# Mutating a minibinder against SecB

The target was the protein-export protein SecB from Betaproteobacteria.

Target sequence: MSDQQAVFSIEKIYVRDFSVEVPHAPQIYLEREAPAISVQIQTTATDVSEGVFEVVVTVTVTAKKEEKVFFLVEAAQAGIFQIKNVPEQEMEPVLAVGCPNILFPYVRETISDAVNRAGFPPVILAPVNFEALYQQRATEQAAATNAAPTSLQ

Starting minibinder: GLRRTVARGLAELEALAARPEPPLVRPFIIDYDMTDGEPRVIFSQYMKTPADFAAAIRELRDWLEANQ

Co-folded model of the target and the binder:
């Protein structure tokens, strides 16, 4: 049998897509009250070639008060990873937990810097426990599989 | 918001699935972090086959319909 060792290497880390918008400049800078912050995170992993994956963590930050947007920042933080000679059952957690954990500090800094460059106090992304989120989805999928079918609305 | 993020995820999967040679999208995870709540997973799929794409697209469409 082959004696190939598992390979995990980071080939490149880069910002795949990036936007900063302050749609109500300059009047918005006269507002005295702080906006509410909302954050959405999306992760994907796509095959580039055999054993080579692009993993992207996309973060969207919207700051608004009532109907008025203070700023909108979006960053897609990407990395190219070589993952070879890894058992298939371990591939999903590597791509869903390991790689996002590596990328997240980069996107945290990109977001913080962007908000500050837009003239607002920096938004520091809270830590994300990607392992816990991965386990949560696995638990919800197991419960759904064991549950009786429910009628659609 | 969350619904917008899910809709973007669905559109992305539909575009990938429509390619002549769709790539594998191993995990496709849509989750969010709330200021006053626990982060939670909205959708997670480990996709290896074209059937996995179809299942993921159906699930996201059903979610959007249920969460208007």
């Amino acid at each position: 049998m082959s004696d190939q060792q598992a390979v995990f290497s980071i080939e490149k880390i880069y910002v795949r897509d990036f936007s900063v918008e302050v749609p109500h400049a300059p009047q918005i800078y006269l507002e005295r009250e702080a906006p509410a912050i909302s954050v959405q995170i999306q992760t994907t992993a796509t095959d580039v070639s055999e054993g080579v994956f692009e993993v992207v963590v996309t973060v969207t930050v919207t700051a608004k008060k009532e109907e008025k947007v203070f700023f909108l920042v979006e960053a897609a933080q990407a990395g190219i990873f070589q993952i070879k000679n890894v058992p298939e059952q371990e591939m999903e957690p590597v791509l869903a937990v390991g790689c996002p954990n590596i990328l997240f500090p980069y996107v945290r800094e990109t977001i913080s810097d962007a908000v500050n460059r837009a003239g607002f106090p920096p938004v520091i992304l809270a830590p994300v426990n990607f392992e816990a989120l991965y386990q949560q989805r696995a638990t919800e999928q197991a419960a759904a599989t064991n549950a009786a079918p429910t009628s659609l609305q | 918001g969350l619904r917008r993020t899910v809709a973007r995820g669905l559109a992305e999967l539909e575009a990938l699935a429509a390619r002549p040679e769709p790539p594998l999208v191993r995990p496709f995870i849509i989750d969010y972090d709330m200021t006053d709540g626990e982060p939670r997973v909205i959708f997670s799929q480990y996709m290896k086959t074209p059937a996995d794409f179809a299942a993921a697209i159906r699930e996201l469409r059903d979610w959007l319909e249920a969460n208007q």

All structures and binding changes described here came from a computer model's assessment of each variant, and none was measured.

## The binder's first strand and first helix

Step 1 introduced R26F, and predicted affinity rose sharply. In the binder's first strand, Arg26 had rested against target Leu95. Phe26 lay against target Glu92, Ala96 and Tyr134 and formed a backbone hydrogen bond with target Ala45, while binder Phe28 also gained contact with Tyr134. This largely nonpolar patch probably suited an aromatic ring better than a flexible, charged side chain. The variant became the current lead.

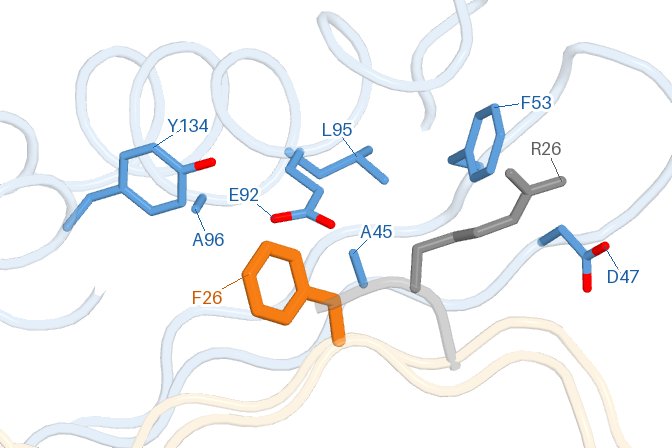
R26F, with the old side chain in gray, the new one in orange, and target residues including Ala45, Glu92, Leu95, Ala96 and Tyr134 in blue. The close-ups each come from a single predicted structure, whose polar contacts are dashed; the text goes by what most predictions agree on, which may be fewer bonds.

Step 2 tried L2W/D33E/R40L, and predicted affinity fell steeply. Binder Leu2 had leaned on target Gln40, whereas Asp33 and Arg40 had only grazed the target. The variant could not be placed reliably on SecB, so no new contacts were available to explain the loss, and it was discarded.

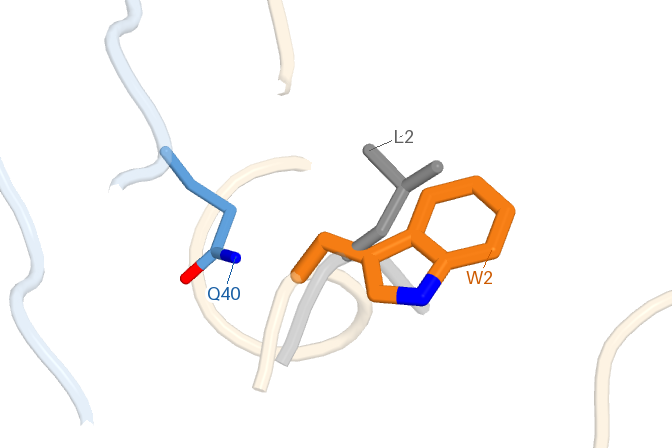
The site of L2W beside target Gln40.

With E12K/P23G/R40Q in step 3, predicted affinity fell. Binder Glu12 had hydrogen-bonded to target Gln42, which Lys12 scarcely reached, and Gly23 lacked the proline's contact with target Thr46. Binder position 40 stayed peripheral. Either lost interaction could have outweighed a new contact between binder Tyr32 and target Ile41, and the current lead was retained.

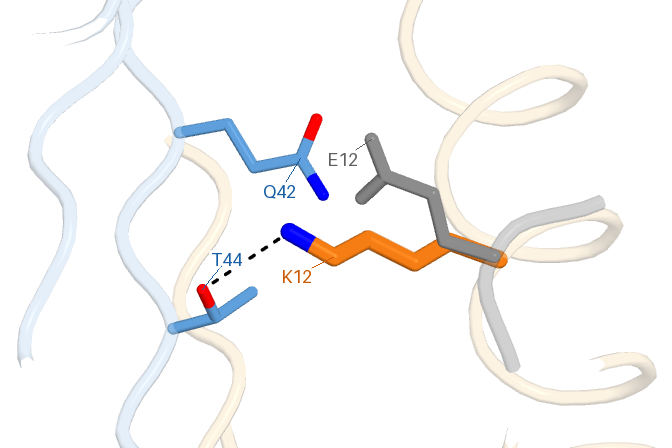
E12K with target Gln42 and Thr44.

Step 4, E12Q/F28Y/D31S, brought a large fall in predicted affinity. Binder Gln12 preserved the hydrogen bond to target Gln42, but Ser31 lost the one Asp31 had made to target Gln40. Binder Phe28 had paired with the backbone of target Thr43 and touched Ala96 and Tyr134; Tyr28 merely rested against Thr43. The binder also shifted, detaching its Leu24 from target Asp47. Disturbed strand pairing was a plausible cause, and all three mutations were dropped.

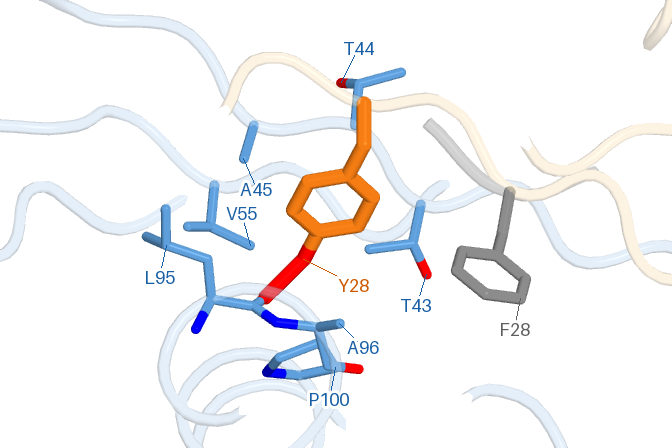
F28Y near target Thr43, Leu95 and Ala96, with the old binder superimposed on the new pose.

Step 5 combined R8E/F28Q/S44G, and predicted affinity dropped sharply. In the current lead, Arg8 formed a salt bridge with target Glu74, Phe28 paired with target Thr43, and Ser44 hydrogen-bonded to target Arg137. Reversing the charge opposite Glu74 may have hurt, but the variant had no dependable modelled position, so the cause remained open. It was set aside.

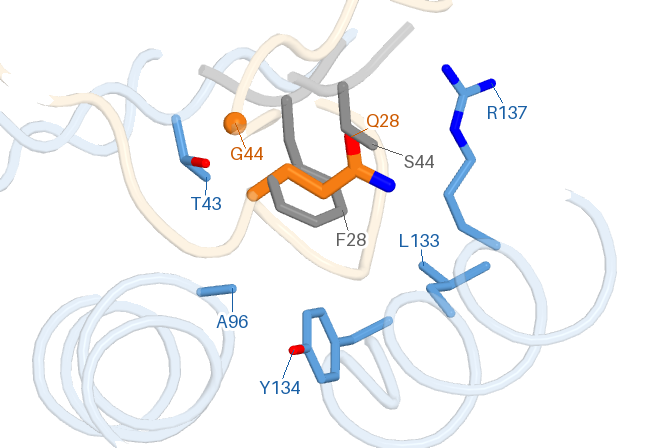
F28Q and S44G laid onto the earlier design's pose, with target Thr43, Ala96, Tyr134 and Arg137.

## The paired strand and its flanking loops

Step 6 made the single mutation P27L, and predicted affinity rose. Binder Pro27 had hardly touched target Thr43 and Thr44, whereas Leu27 settled against target Gln42. Binder Val25 gained contact with target Thr46, and Phe28 exchanged target Ala96 for Leu133, although some contacts elsewhere were lost. Proline lacks a backbone NH and fits strands poorly, so its removal may have mattered as much as the added packing. The mutation was kept.

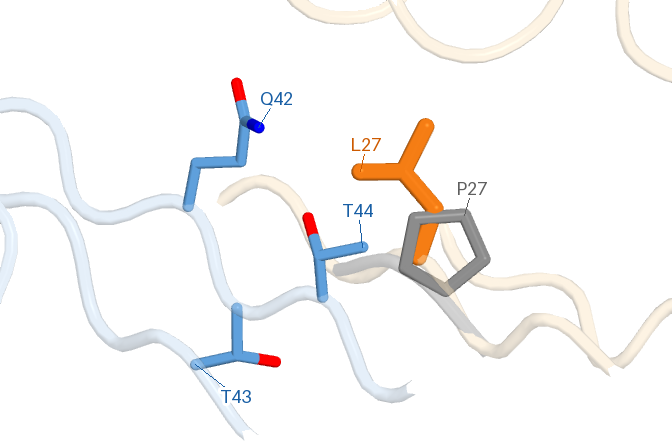
P27L alongside target Gln42, Thr43 and Thr44.

In step 7, T5V/G9A/L24I raised predicted affinity. The contacts did not explain why: binder position 5 still lay against target Gln40, position 9 still brushed target Gln42, and position 24 kept its backbone bonds to target Asp47. Alanine generally stabilizes helices better than glycine, but its effect was not isolated. All three mutations entered the current lead.

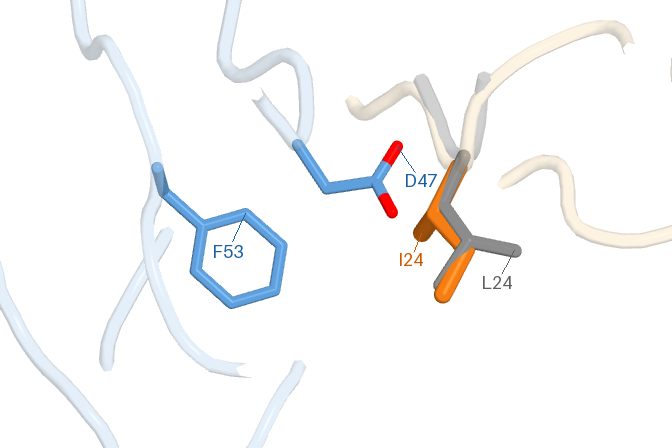
L24I next to target Asp47 and Phe53.

Step 8 introduced I24H/F28Q/M34L, and predicted affinity rose. Binder His24 and Gln28 kept their backbone bonds to target Asp47 and Thr43 but gave up packing, including that of Phe28 on target Phe130, Leu133 and Tyr134. Binder Leu34 still touched target Ile37 and Val39, without the methionine's Val123 contact or backbone bond to Ile37.

Meanwhile, binder Phe26 gained target Thr43 and Leu95, and binder Tyr46 gained target Met91, so a better fit of these rings may have compensated. The set was carried forward. F28Q had also been part of step 5, a reminder that a group's outcome says little about any one member.

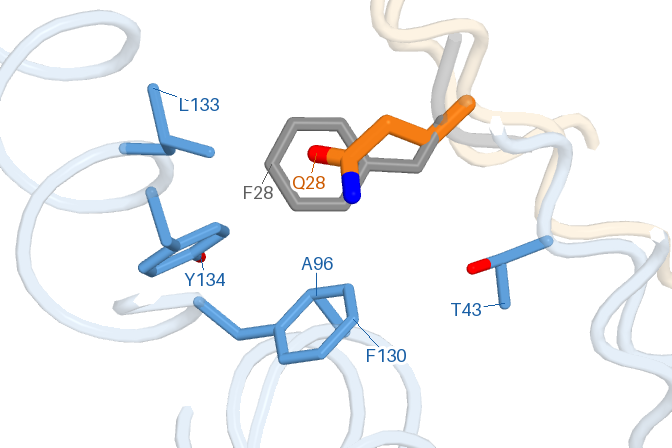
F28Q with target Thr43, Phe130, Leu133 and Tyr134.

## Contacts along the target's strand and helices

Step 9 tested L2Y/R4M/S44T, and predicted affinity fell a long way. Binder Tyr2 and Thr44 kept their predecessors' contacts, but Met4 could not replace the salt bridge from Arg4 to target Glu74. Binder Glu12 and Pro23 also lost hold of target Gln42 and Thr46. Removing the charge may have loosened the first helix, and the variant was rejected.

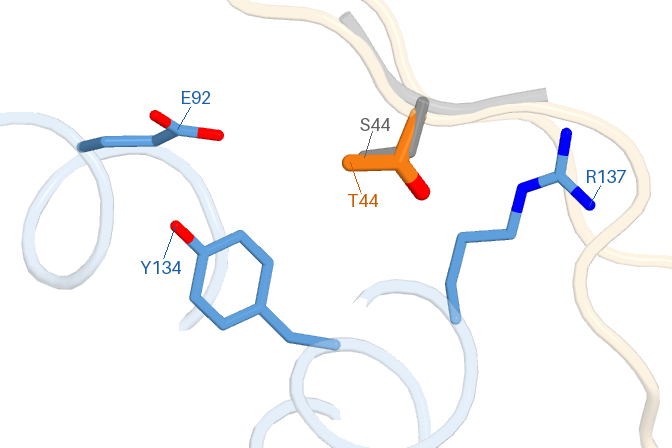
S44T near target Glu92, Tyr134 and Arg137.

After I29Q/I30W/D33M in step 10, predicted affinity fell heavily. Binder Ile30 had paired with the backbone of target Ile41 and nestled against Phe130 and Leu133; Trp30 instead lay on target Gln40 and Gln42. Binder Gln29 and Met33 now bonded to the backbones of target Thr43 and Val39, suggesting that the strand had slipped by one residue. In the shifted pose, the first helix lost contacts with target Gln40 and Glu74. The current lead stood.

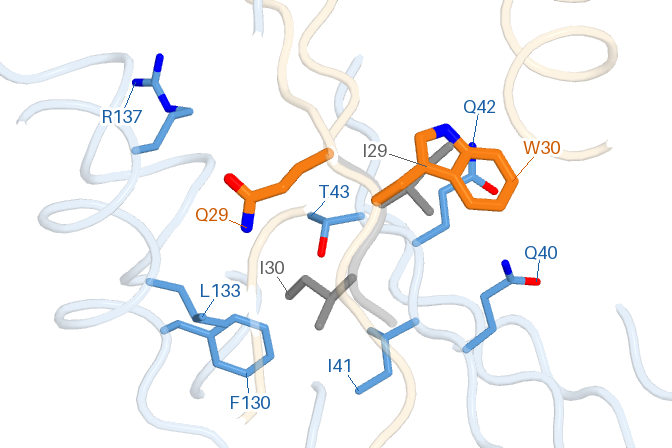
I30W and I29Q with target Gln40 through Thr43, Phe130 and Leu133.

Step 11, L34M/V41Y/K48E, lowered predicted affinity. Binder Tyr41 gained a hydrogen bond to target Glu140 but left Leu133, which valine had touched, and binder Met34 no longer packed against target Ile37. Glu48 abolished the lysine's salt bridge to target Glu88, and binder Phe26 lost much of its packing. These losses apparently outweighed the gains, and none of the mutations was kept.

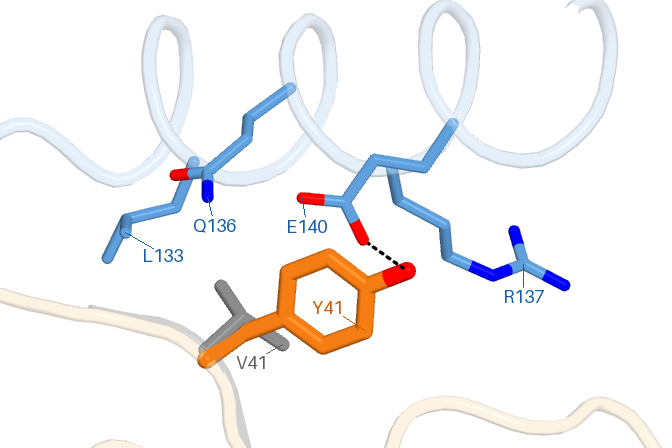
V41Y among target Leu133, Gln136, Arg137 and Glu140.

Step 12 tried D33K, and predicted affinity was essentially unchanged. Both side chains only skimmed the target near Ile37, which probably explained why a charge reversal mattered so little, even though binder Leu34 lost contact with target Val39. The current lead kept Asp33.

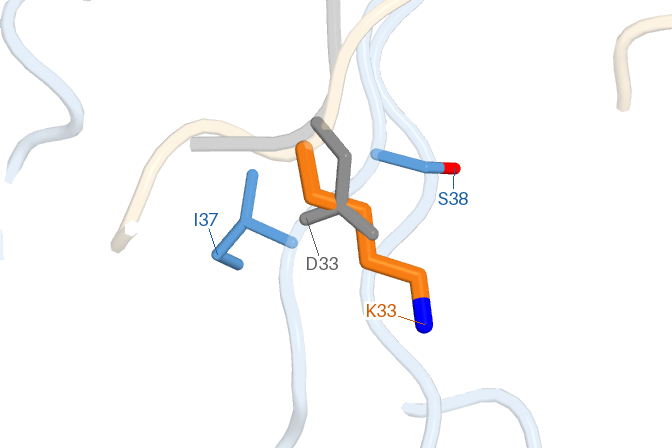
D33K beside target Ile37 and Ser38.

## The two binder strands against the target's helices

In step 13, L27V/R40H/V41I produced a rise in predicted affinity. Binder Val27 touched target Gln42 more lightly than leucine had, and binder Ile29 took up that contact. His40 remained at the edge of the interface, while binder Ile41, like valine before it, sat against target Leu133 and Arg137. Valine's preference for strands or isoleucine's extra bulk may have helped, but the contacts did not single out a cause. This variant became the current lead.

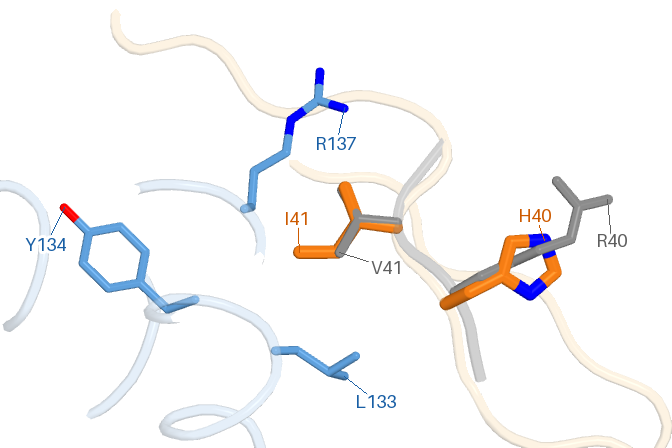
V41I and R40H with target Leu133, Tyr134 and Arg137.

Step 14 applied H24P/V27L/Q28F, and predicted affinity fell sharply. Binder Pro24 touched target Asp47 but lost the backbone hydrogen bonds His24 had made there. Leu27 and Phe28 regained target Gln42 and Leu133, while binder Phe26 and Tyr46 lost target Thr43 and Met91. Both restored residues had served in earlier leads, making proline, which cannot donate a backbone hydrogen bond, the likeliest suspect, though an unproven one. The set was dropped.

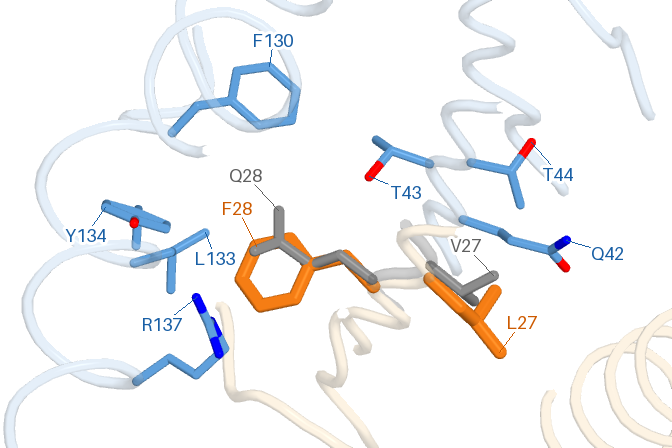
Q28F and V27L near target Gln42, Thr43 and Leu133.

Step 15 made Y46V alone, and predicted affinity fell. Binder Tyr46 had covered target Met91, Glu92 and Leu95, whereas Val46 only just reached Glu92 and Arg137. Binder Phe26 also lost contact with Glu92 and Leu95, suggesting that the tyrosine both filled this patch and helped position the other ring. Tyr46 was retained.

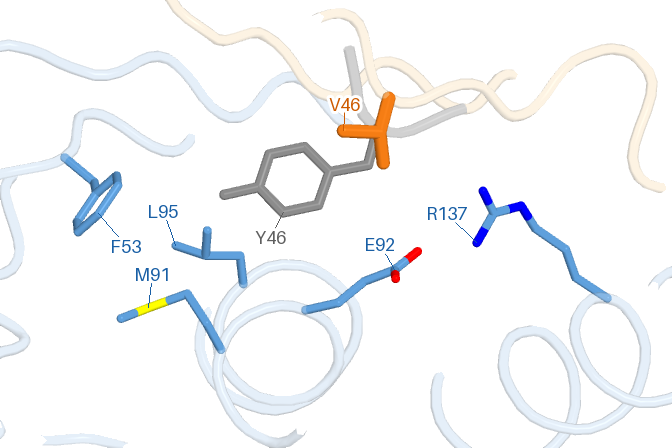
Y46V facing target Met91, Glu92 and Leu95.

With Q28Y/Y32M/Y46E in step 16, predicted affinity dropped steeply. Binder Tyr28 added packing and a hydrogen bond to target Glu92, and Met32 preserved the contacts with target Val39 and Ile41. Binder Glu46, however, gave up the tyrosine's packing and put a negative charge near Glu92. That repulsion and the missing ring probably contributed to the fall, and the variant was discarded.

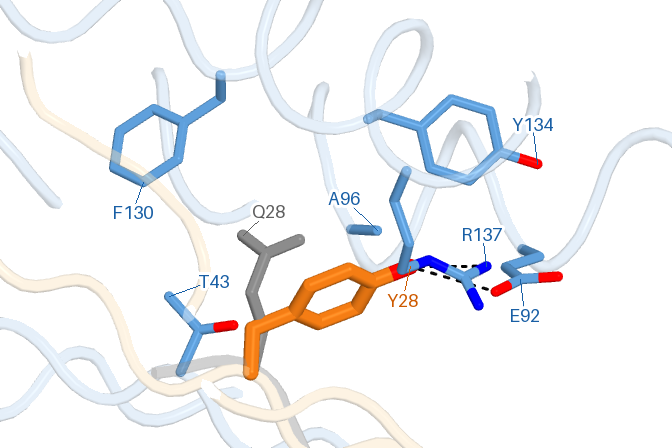
Q28Y with target Thr43, Glu92, Ala96, Tyr134 and Arg137.

Step 17 tested L2Y/H40Y/I42Q, and predicted affinity stayed about level. Binder Tyr2 lay on target Gln40 as leucine had. Binder positions 40 and 42 had made little or no contact; now Tyr40 hydrogen-bonded to target Glu140, and the new glutamine grazed target Arg137. Such peripheral polar contacts compete with water, which may have limited their value. The mutations were not adopted.

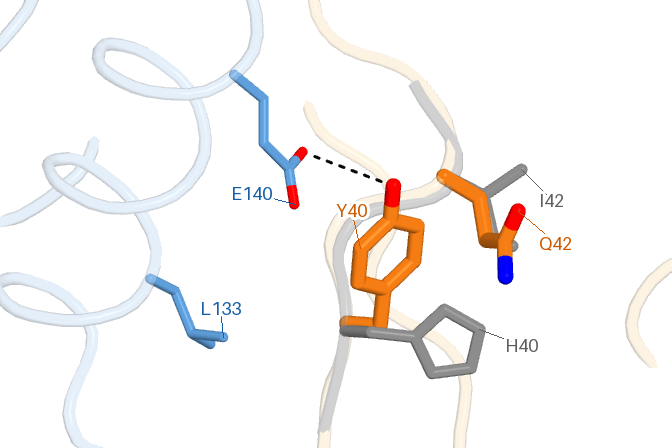
H40Y and I42Q beside target Leu133 and Glu140.

## The interface as a whole

The best design was the lead from step 13, with a predicted affinity far above that of the start and a confidently modelled interface. It carried T5V/G9A/L24H/R26F/P27V/F28Q/M34L/R40H/V41I.

Final sequence: GLRRVVARALAELEALAARPEPPHVFVQIIDYDLTDGEPHIIFSQYMKTPADFAAAIRELRDWLEANQ

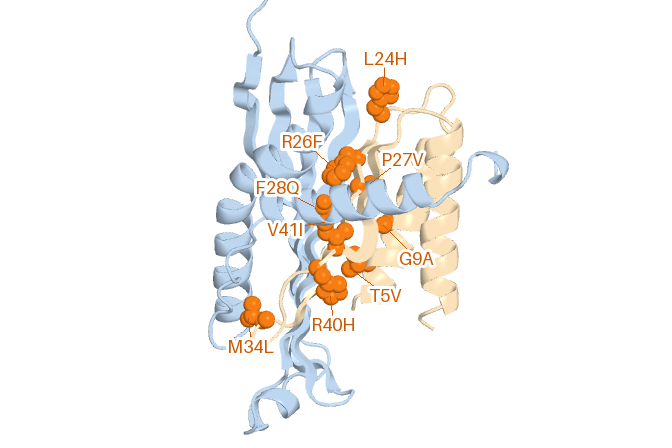
The final complex, with the target in pale blue, the binder in pale orange, and side chains that differ from the start as orange spheres.

The predictions favored a binder that paired its backbone with the target's strand, joining binder positions 24, 26, 28, 30, 32 and 34 to target Asp47, Ala45, Thr43, Ile41, Val39 and Ile37, respectively. Among side chains, single mutations gave the clearest support to aromatic rings at binder positions 26 and 46, covering the target helix from Met91 to Ala96. Medium-sized aliphatic residues at binder positions 30 and 41 suited the surface around target Leu133, while glutamine sufficed at binder position 28.

Around this core, the favored designs kept binder Arg4 and Arg8 opposite target Glu74, Lys48 opposite target Glu88, and Glu12 and Asp31 bonded to target Gln42 and Gln40, although this evidence came from combined mutations. The predictions disfavored proline at binder position 27 and a small side chain at 46. Less directly, they argued against proline at 24, tyrosine at 28, tryptophan at 30, and acidic residues facing target Glu74, Glu88 or Glu92.